The target was the RNA-binding protein KhpA from Borreliella burgdorferi.

Target sequence: MKEYGNEIELIEFIVKSLVDKEDEVKLNVIEGEKSTILELRVSQSDVGKIIGRRGRIARAIRTLLGACAAKTNRRVQLEILD

Starting antibody Fv, numbered sequentially along each chain: VH: QVQLQESGPGLVKPSETLSLTCTVSGFSVSYYALHWVRQAPGKGLEWLGVIYSDGYTNYNTPFTSRLTISVDTSKNQFSLKLSSVTAADTAVYYCARSATSYFDHWGQGTLVTVSS VL: EIVLTQSPDFQSVTPKEKVTITCRASQSVDENLHWYQQKPDQSPKLLIKHAFILESGIPSRFSGSGSGTDFTLTINSLEAEDAATYYCQQTESETYTFGQGTKLEIK

Structure prediction before any mutation:
């Protein structure tokens, strides 16, 4: 079962809906012993759209990932790169 | 090439206001979170606060009454004002940026000495 | 406030040896713990992000591990250029904090 694959697809869909340069969105999965980091790369001009005012968008995405982690028993964390 | 550079007076008298500017190039202050960090001589790093492009700030607790961080998007700069300084505020002051967490780029730092 | 306590404060080390530096958080920070290197008269440089992810351009002799409250920075074969002060940083809370620093010197 590809449980964190659904998380990847969800985040990719959300991010591509928020940015101007959708084709520059890249998601990299880094697996450690106890957790997974999702590195989200976007164009520099789109970074602010993913962070959102007062960081609200980034926090909302992390909240959704936290809810998915409860379902999958796996810690998944988001980091944004330009 | 991403660069941040601090500037301002190196000497400030006690009780006055310390004022610094960070000038950036290679990115827009509108797209990142912008931080100030200081380091007293021979001591560790102390996070002062952050500003976002919409003017939202969050200051470290000891500084909430004395610290003002502001951003000027037209000049691609952000700044620090620390009021009512004492000798304890003598430090190297760094500006830095982040997207969502860690500081991937730092300025070179500027020493500010508080002395009569 | 989340307090980060590093150990040791200071260590004198021999080149080519393995060095381990620890950082303990007063409450869980998950993997939101990052490591910086600061050489004398220089600004800090990011080494490790999210406890275990090596920053691009950092030598592979550096590694990080841990989650929650206990974290380790390891230098597997110390080189002379690694003499520096090392800081951990947490970004879990809205108020960021740094550890007090660990200074490494070459014997």
């Amino acid at each position: 079962m590809k449980e964190y694959g659904n998380e990847i697809e969800l985040i990719e869909f959300i991010v591509k809906s928020l940015v101007d340069k959708e084709d520059e969105v890249k998601l990299n999965v880094i697996e450690g012993e106890k957790s997974t980091i999702l590195e989200l790369r976007v164009s520099q001009s789109d970074v602010g759209k993913i962070i959102g005012r007062r960081g609200r968008i980034a926090r909302a995405i992390r909240t959704l990932l936290g809810a998915c982690a409860a379902k999958t028993n796996r810690r998944v964390q988001l980091e944004i790169l330009d | 090439q991403v660069q941040l550079q601090e500037s301002g007076p190196g000497l400030v008298k006690p009780s006055e206001t310390l004022s610094l500017t960070c000038t950036v190039s290679g990115f827009s202050v509108s797209y990142y979170a912008l931080h100030w960090v200081r380091q007293a001589p021979g001591k560790g790093l102390e996070w002062l606060g952050v500003i976002y492009s919409d003017g939202y700030t969050n200051y470290n607790t000891p500084f909430t009454s004395r610290l003002t961080i502001s951003v000027d998007t037209s000049k691609n700069q952000f700044s620090l004002k620390l009021s009512s300084v004492t000798a304890a505020d003598t430090a190297v002051y760094y500006c830095a940026r982040s997207a969502t967490s860690y500081f991937d780029h730092w300025g070179q730092g500027t020493l500010v000495t508080v002395s009569s | 406030e989340i307090v980060l306590t590093q150990s040791p404060d200071f260590q004198s080390v021999t080149p080519k040896e393995k060095v381990t530096i620890t950082c303990r958080a007063s409450q869980s920070v998950d993997e939101n713990l990052h490591w910086y290197q600061q050489k004398p008269d220089q600004s800090p440089k990011l080494l490790i992000k999210h406890a275990f992810i090596l920053e691009s351009g950092i030598p592979s002799r550096f590694s990080g591990s841990g989650s929650g409250t206990d974290f380790t920075l390891t230098i597997n074969s110390l080189e002379a250029e690694d003499a520096a002060t090392y800081y951990c940083q947490q970004t879990e809370s809205e108020t960021y904090t740094f550890g007090q620093g660990t200074k490494l010197e070459i014997k």

All structures and binding outcomes described here were predicted, and none was measured.

The first variant combined heavy-chain T100R with light-chain E31S and F52M. The threonine had hydrogen-bonded to target R62 and E79, the glutamate to S35, and the phenylalanine had rested against G32 and I37. The variant underperformed the starting design in silico. No reliable pose emerged, although arginine may have been too large for the threonine's site.

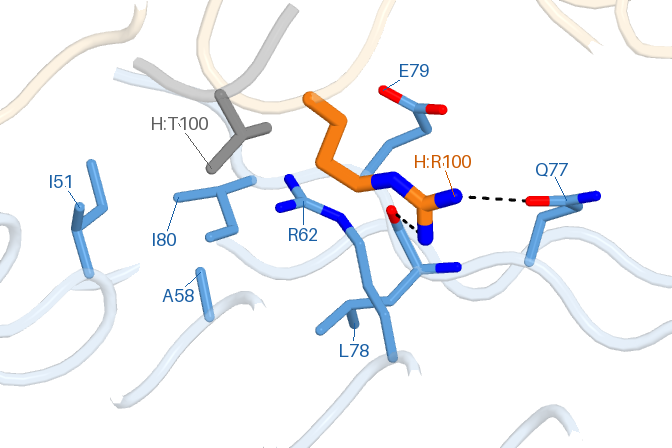
Heavy-chain T100R is shown near target R62, E79 and I80, with the old side chain gray, the new one orange and target residues blue. In every panel, a dashed line is a polar contact in that particular model; the description keeps to bonds found in a majority of the models.

Heavy-chain Y32Q was next joined by light-chain H50E and I53L. The tyrosine had hydrogen-bonded to target D82 and the histidine to E79, while the isoleucine touched I30 and I37. Predicted binding weakened, and the complex could not be modelled confidently. Placing glutamate beside target E79 plausibly exchanged a hydrogen bond for repulsion.

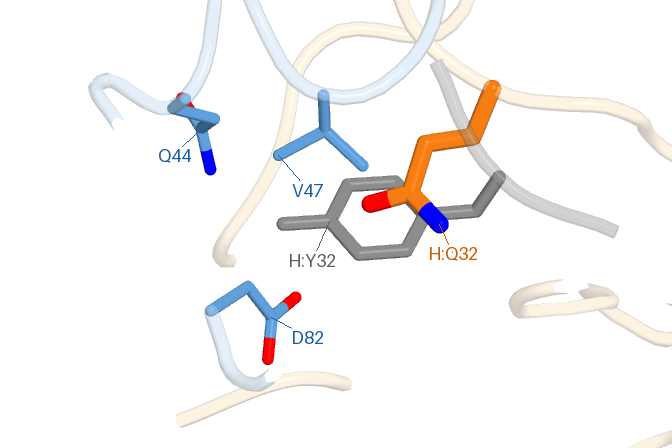
Heavy-chain Y32Q is shown with target Q44, V47 and D82.

Heavy-chain Y31L and S101N, with light-chain I53K, replaced residues that had respectively contacted target Q44 and S45, hydrogen-bonded to E79, and covered I30 and I37. The calculation disfavored this variant. Its placement was uncertain, but a charged lysine may have suited the two target isoleucines poorly.

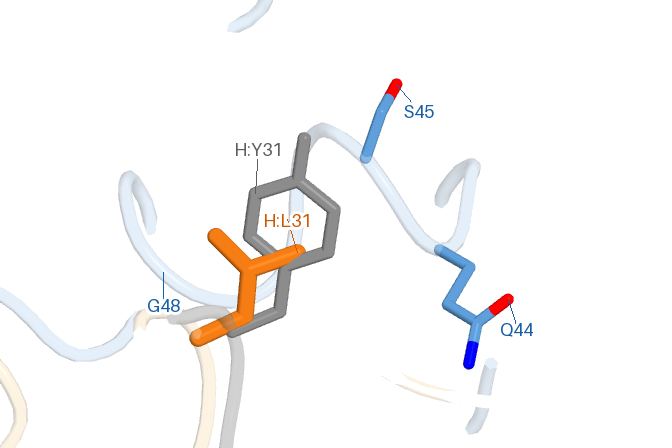
Heavy-chain Y31L is shown with target Q44, S45 and G48.

Still on the starting design, heavy-chain A99L accompanied light-chain D30K and K49Y. The original residues had only grazed the target: alanine at V47, I51 and I80, aspartate at R75 and Q77, and lysine at E39 and L81. This variant came out ahead in the prediction and became the incumbent. The leucine, in CDR-H3, packed against target I51 and I80, the new lysine lay against R75, and the framework tyrosine hydrogen-bonded to E39. Better coverage of the hydrophobic isoleucine pair probably helped, although no edit was isolated.

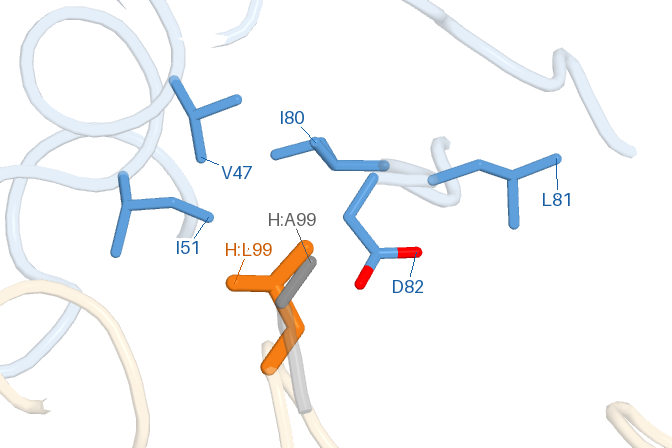
Heavy-chain A99L is shown with target V47, I51 and I80.

Heavy-chain Y32K was then combined with light-chain H50Y and F52S. In the incumbent, the tyrosine and histidine hydrogen-bonded to target D82 and E79, and the phenylalanine covered I30, G32 and I37. The variant was predicted to bind far more weakly and had no dependable pose. Disturbing two polar anchors and a nonpolar contact together may explain the loss.

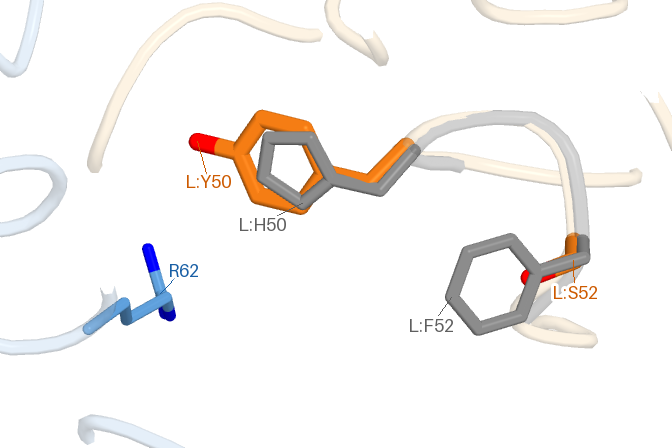
Light-chain F52S and H50Y are shown near target R62, with the old binder laid onto the new pose.

Another variant paired two reversions, heavy-chain L99A and light-chain K30D, with light-chain F52W. The leucine had contacted target I51 and I80, the lysine R75, and the phenylalanine I30, G32 and I37. It fell far behind in the prediction, without a trustworthy pose. Loss of the recently gained packing was a possible cause, but the tryptophan's effect could not be separated.

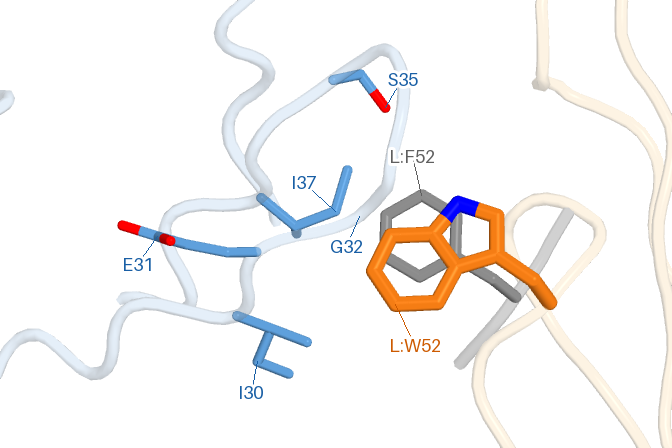
Light-chain F52W is shown with target I30, G32 and I37.

Heavy-chain T100V alone removed the hydroxyl from a residue that had hydrogen-bonded to target R62 and E79. The edit was predicted to weaken binding. Valine lay against target R62, E79 and I80 without either bond, suggesting that in this pose a nonpolar side chain was a poor partner for the charged pair.

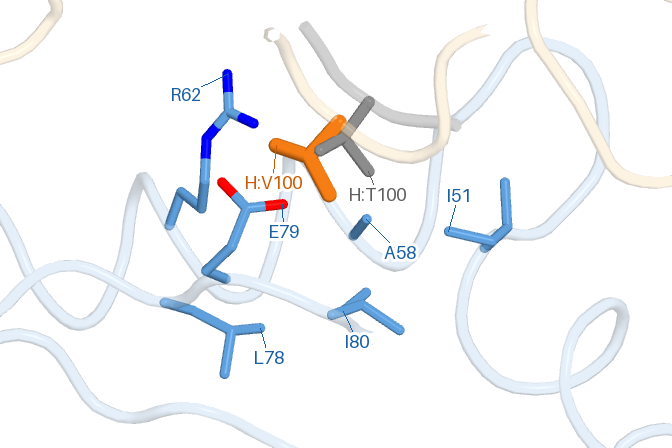
Heavy-chain T100V is shown with target R62, E79 and I80.

The heavy-chain edits Y31N, A33F and S101D followed. The tyrosine had touched target G48, the alanine had no persistent partner, and the serine had brushed E79. The variant outperformed the incumbent in silico and replaced it. The pose shifted, with the new CDR-H1 phenylalanine against target loop residues R54 and G55, while neither asparagine nor aspartate made steady contact. Heavy-chain D104 also no longer lay close to the like-charged target D82. Both added packing and reduced repulsion may have contributed.

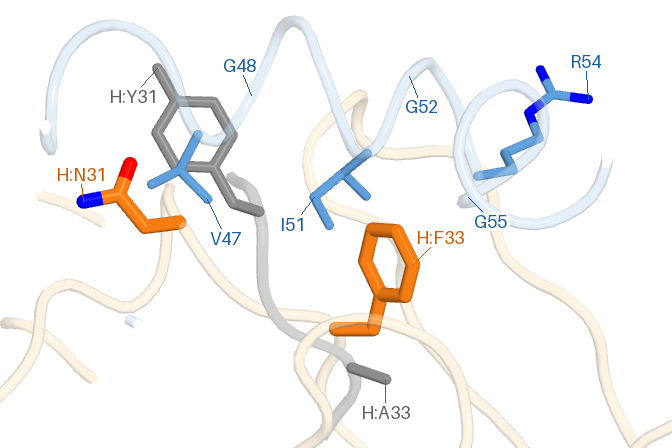
Heavy-chain A33F and Y31N are shown with target G48, I51, R54 and G55.

Light-chain F52W was then tested alone, at a CDR-L2 position that now faced target S35, R75 and Q77. It was predicted to strengthen binding and was carried forward. Tryptophan kept those contacts and also reached target I37 and V76, so its larger ring probably covered the strands more fully. Its earlier appearance in a disfavored variant had involved two reversions and a different parent pose.

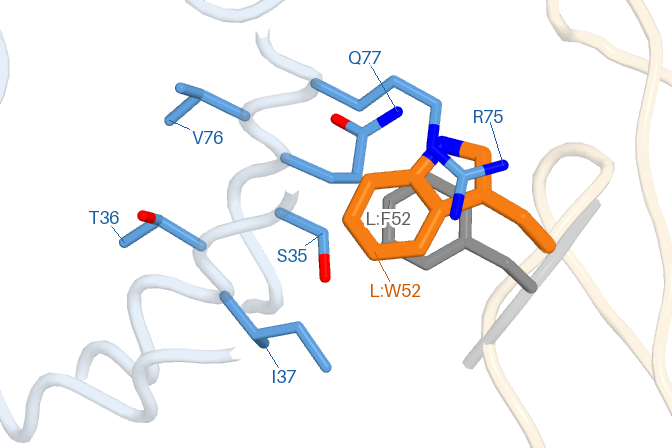
Light-chain F52W is shown with target S35, I37, R75, V76 and Q77.

Heavy-chain F33N and L99E came with light-chain N32E. The phenylalanine had covered target I51, R54 and G55, the leucine I51 and I80, and the light-chain asparagine had just reached R59. The calculation strongly disfavored the variant and settled on no reliable pose. Polar and charged groups were probably costly to bury against the target isoleucines.

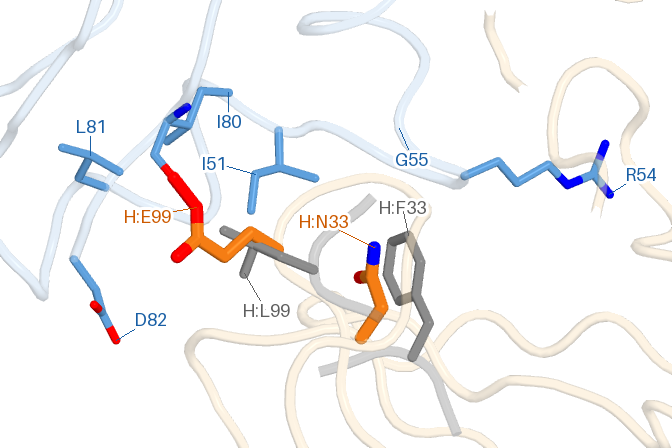
Heavy-chain L99E and F33N are shown with target I51, R54, G55 and I80.

The next variant carried heavy-chain S53N and Y56G with light-chain E94L. Of the replaced residues, only the tyrosine had a steady partner, target R54. Predicted binding was essentially unchanged, and the incumbent stayed. The asparagine skimmed target I51 through R54, while glycine and leucine made no lasting contact. A new backbone hydrogen bond from heavy-chain T57 to target R54 may have offset the loss of tyrosine packing and of the salt bridge from heavy-chain D54.

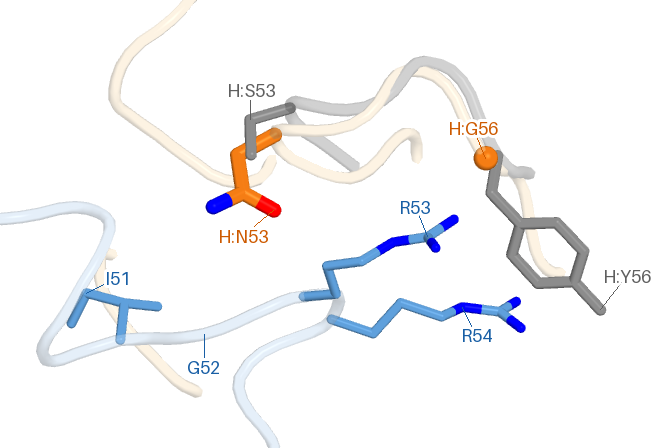
Heavy-chain S53N and Y56G are shown with target I51, G52, R53 and R54.

Heavy-chain S53N was also examined alone, replacing a CDR-H2 serine that had no regular target contact. It came out about level in the prediction and was not retained. The asparagine hydrogen-bonded to the backbone of target G52 and R54, but such bonds may only have repaid the cost of displacing water.

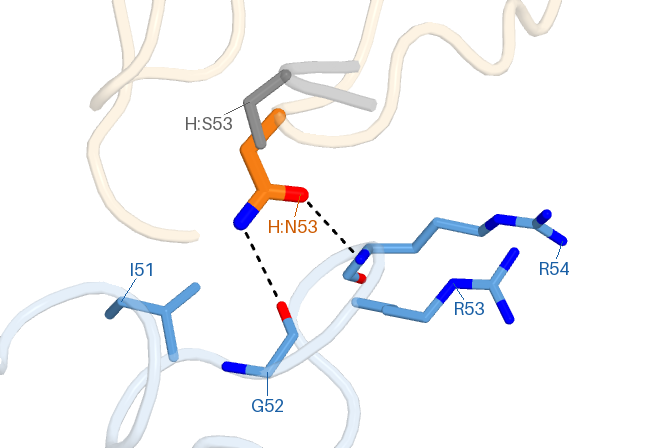
Heavy-chain S53N is shown with target G52, R53 and R54.

Light-chain Y49F, W52V and E92Y were made together. The tyrosine had leaned on target E79, the tryptophan had spanned S35, I37 and R75 through Q77, and the glutamate had formed a salt bridge with R59. The variant underperformed in silico. Phenylalanine preserved the contact with target E79 and the new tyrosine made a backbone hydrogen bond to R59, but valine scarcely reached S35 and Q77. Reduced coverage of the strands was the likeliest explanation.

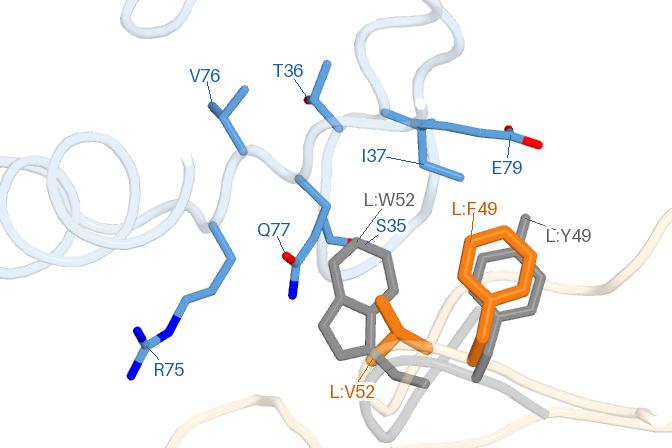
Light-chain W52V and Y49F are shown with target S35, I37, Q77 and E79.

Heavy-chain F33L and L99A, with light-chain Y49K, altered both residues flanking target I51 and the tyrosine beside E79. The calculation showed little preference, so the incumbent was kept. The new leucine held only target I51, alanine grazed I51 and I80, and lysine maintained contact with E79. New hydrogen bonds from heavy-chain G26 and N31 to target Q44 may have compensated for the diminished packing.

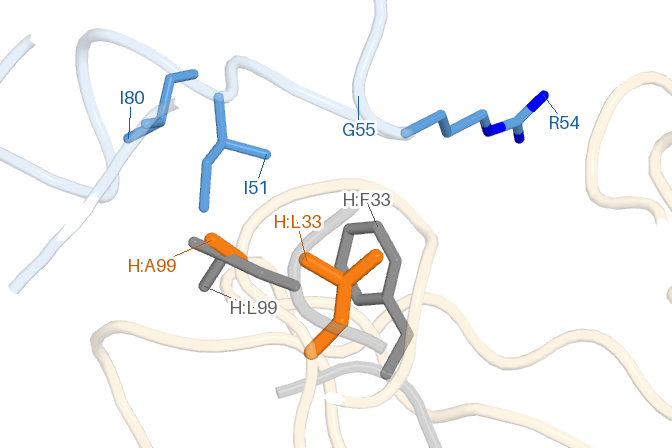
Heavy-chain F33L and L99A are shown with target I51, R54, G55 and I80.

Heavy-chain S53N and T100V were then combined with light-chain Y49K. The serine had lacked a steady partner, the threonine had touched target I51 and hydrogen-bonded to R62, and the tyrosine had contacted E79. This variant was predicted to bind more tightly, and all three edits were kept. Valine packed against target I51 and A58, asparagine lightly met I51 through R54, and lysine remained against E79. Heavy-chain D101 gained a salt bridge to target R62. Valine, disfavored earlier, may have fitted here because the shifted pose offered nonpolar neighbors and the aspartate could satisfy the arginine, although its contribution was not isolated.

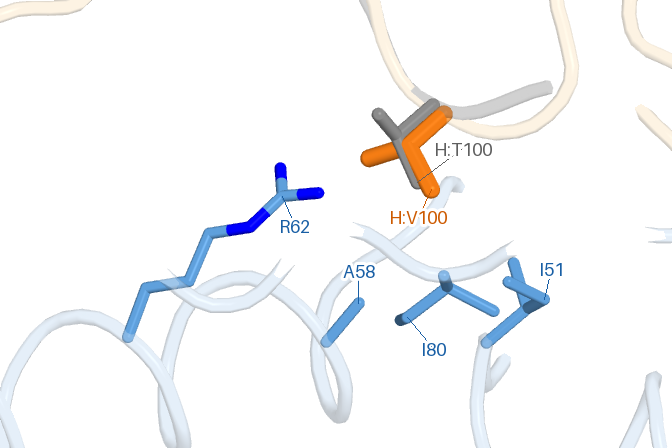
Heavy-chain T100V is shown with target I51, A58, R62 and I80.

That variant was the best overall, with a confidently modelled interface and a large predicted advantage over the start. It carried heavy-chain Y31N, A33F, S53N, A99L, T100V and S101D, and light-chain D30K and F52W.

Final sequence: VH: QVQLQESGPGLVKPSETLSLTCTVSGFSVSNYFLHWVRQAPGKGLEWLGVIYNDGYTNYNTPFTSRLTISVDTSKNQFSLKLSSVTAADTAVYYCARSLVDYFDHWGQGTLVTVSS VL: EIVLTQSPDFQSVTPKEKVTITCRASQSVKENLHWYQQKPDQSPKLLIKHAWILESGIPSRFSGSGSGTDFTLTINSLEAEDAATYYCQQTESETYTFGQGTKLEIK

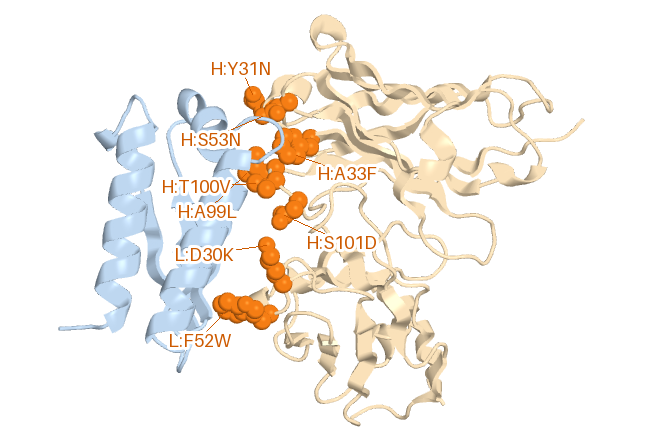
The final complex is shown with the target pale blue, the binder pale orange and side chains that differ from the start as orange spheres.

Against KhpA, the predictions favored nonpolar coverage of two surfaces. Heavy-chain F33, L99 and V100 surrounded target I51 and extended to G55, A58 and I80, while a large aromatic at light-chain position 52 covered the target strands at S35, I37, R75 and Q77. Only that tryptophan's benefit was shown by a single edit, and smaller nonpolar residues at heavy-chain positions 33 and 99 were tolerated in one combination.

Around these surfaces, the favored design supplied polar partners for the target's charges. Heavy-chain D54 and D101 paired with target R54 and R62, heavy-chain Y32 bonded to target D82, heavy-chain Y102 and light-chain H50 to target E79, and light-chain T91 and Y96 to target R59. Mostly through combined edits, the predictions argued against polar or charged residues over the target isoleucines, a small side chain at light-chain position 52, and replacing heavy-chain Y32 and light-chain H50 together. They also suggested removing the hydroxyl at heavy-chain position 100 only where target R62 had another partner.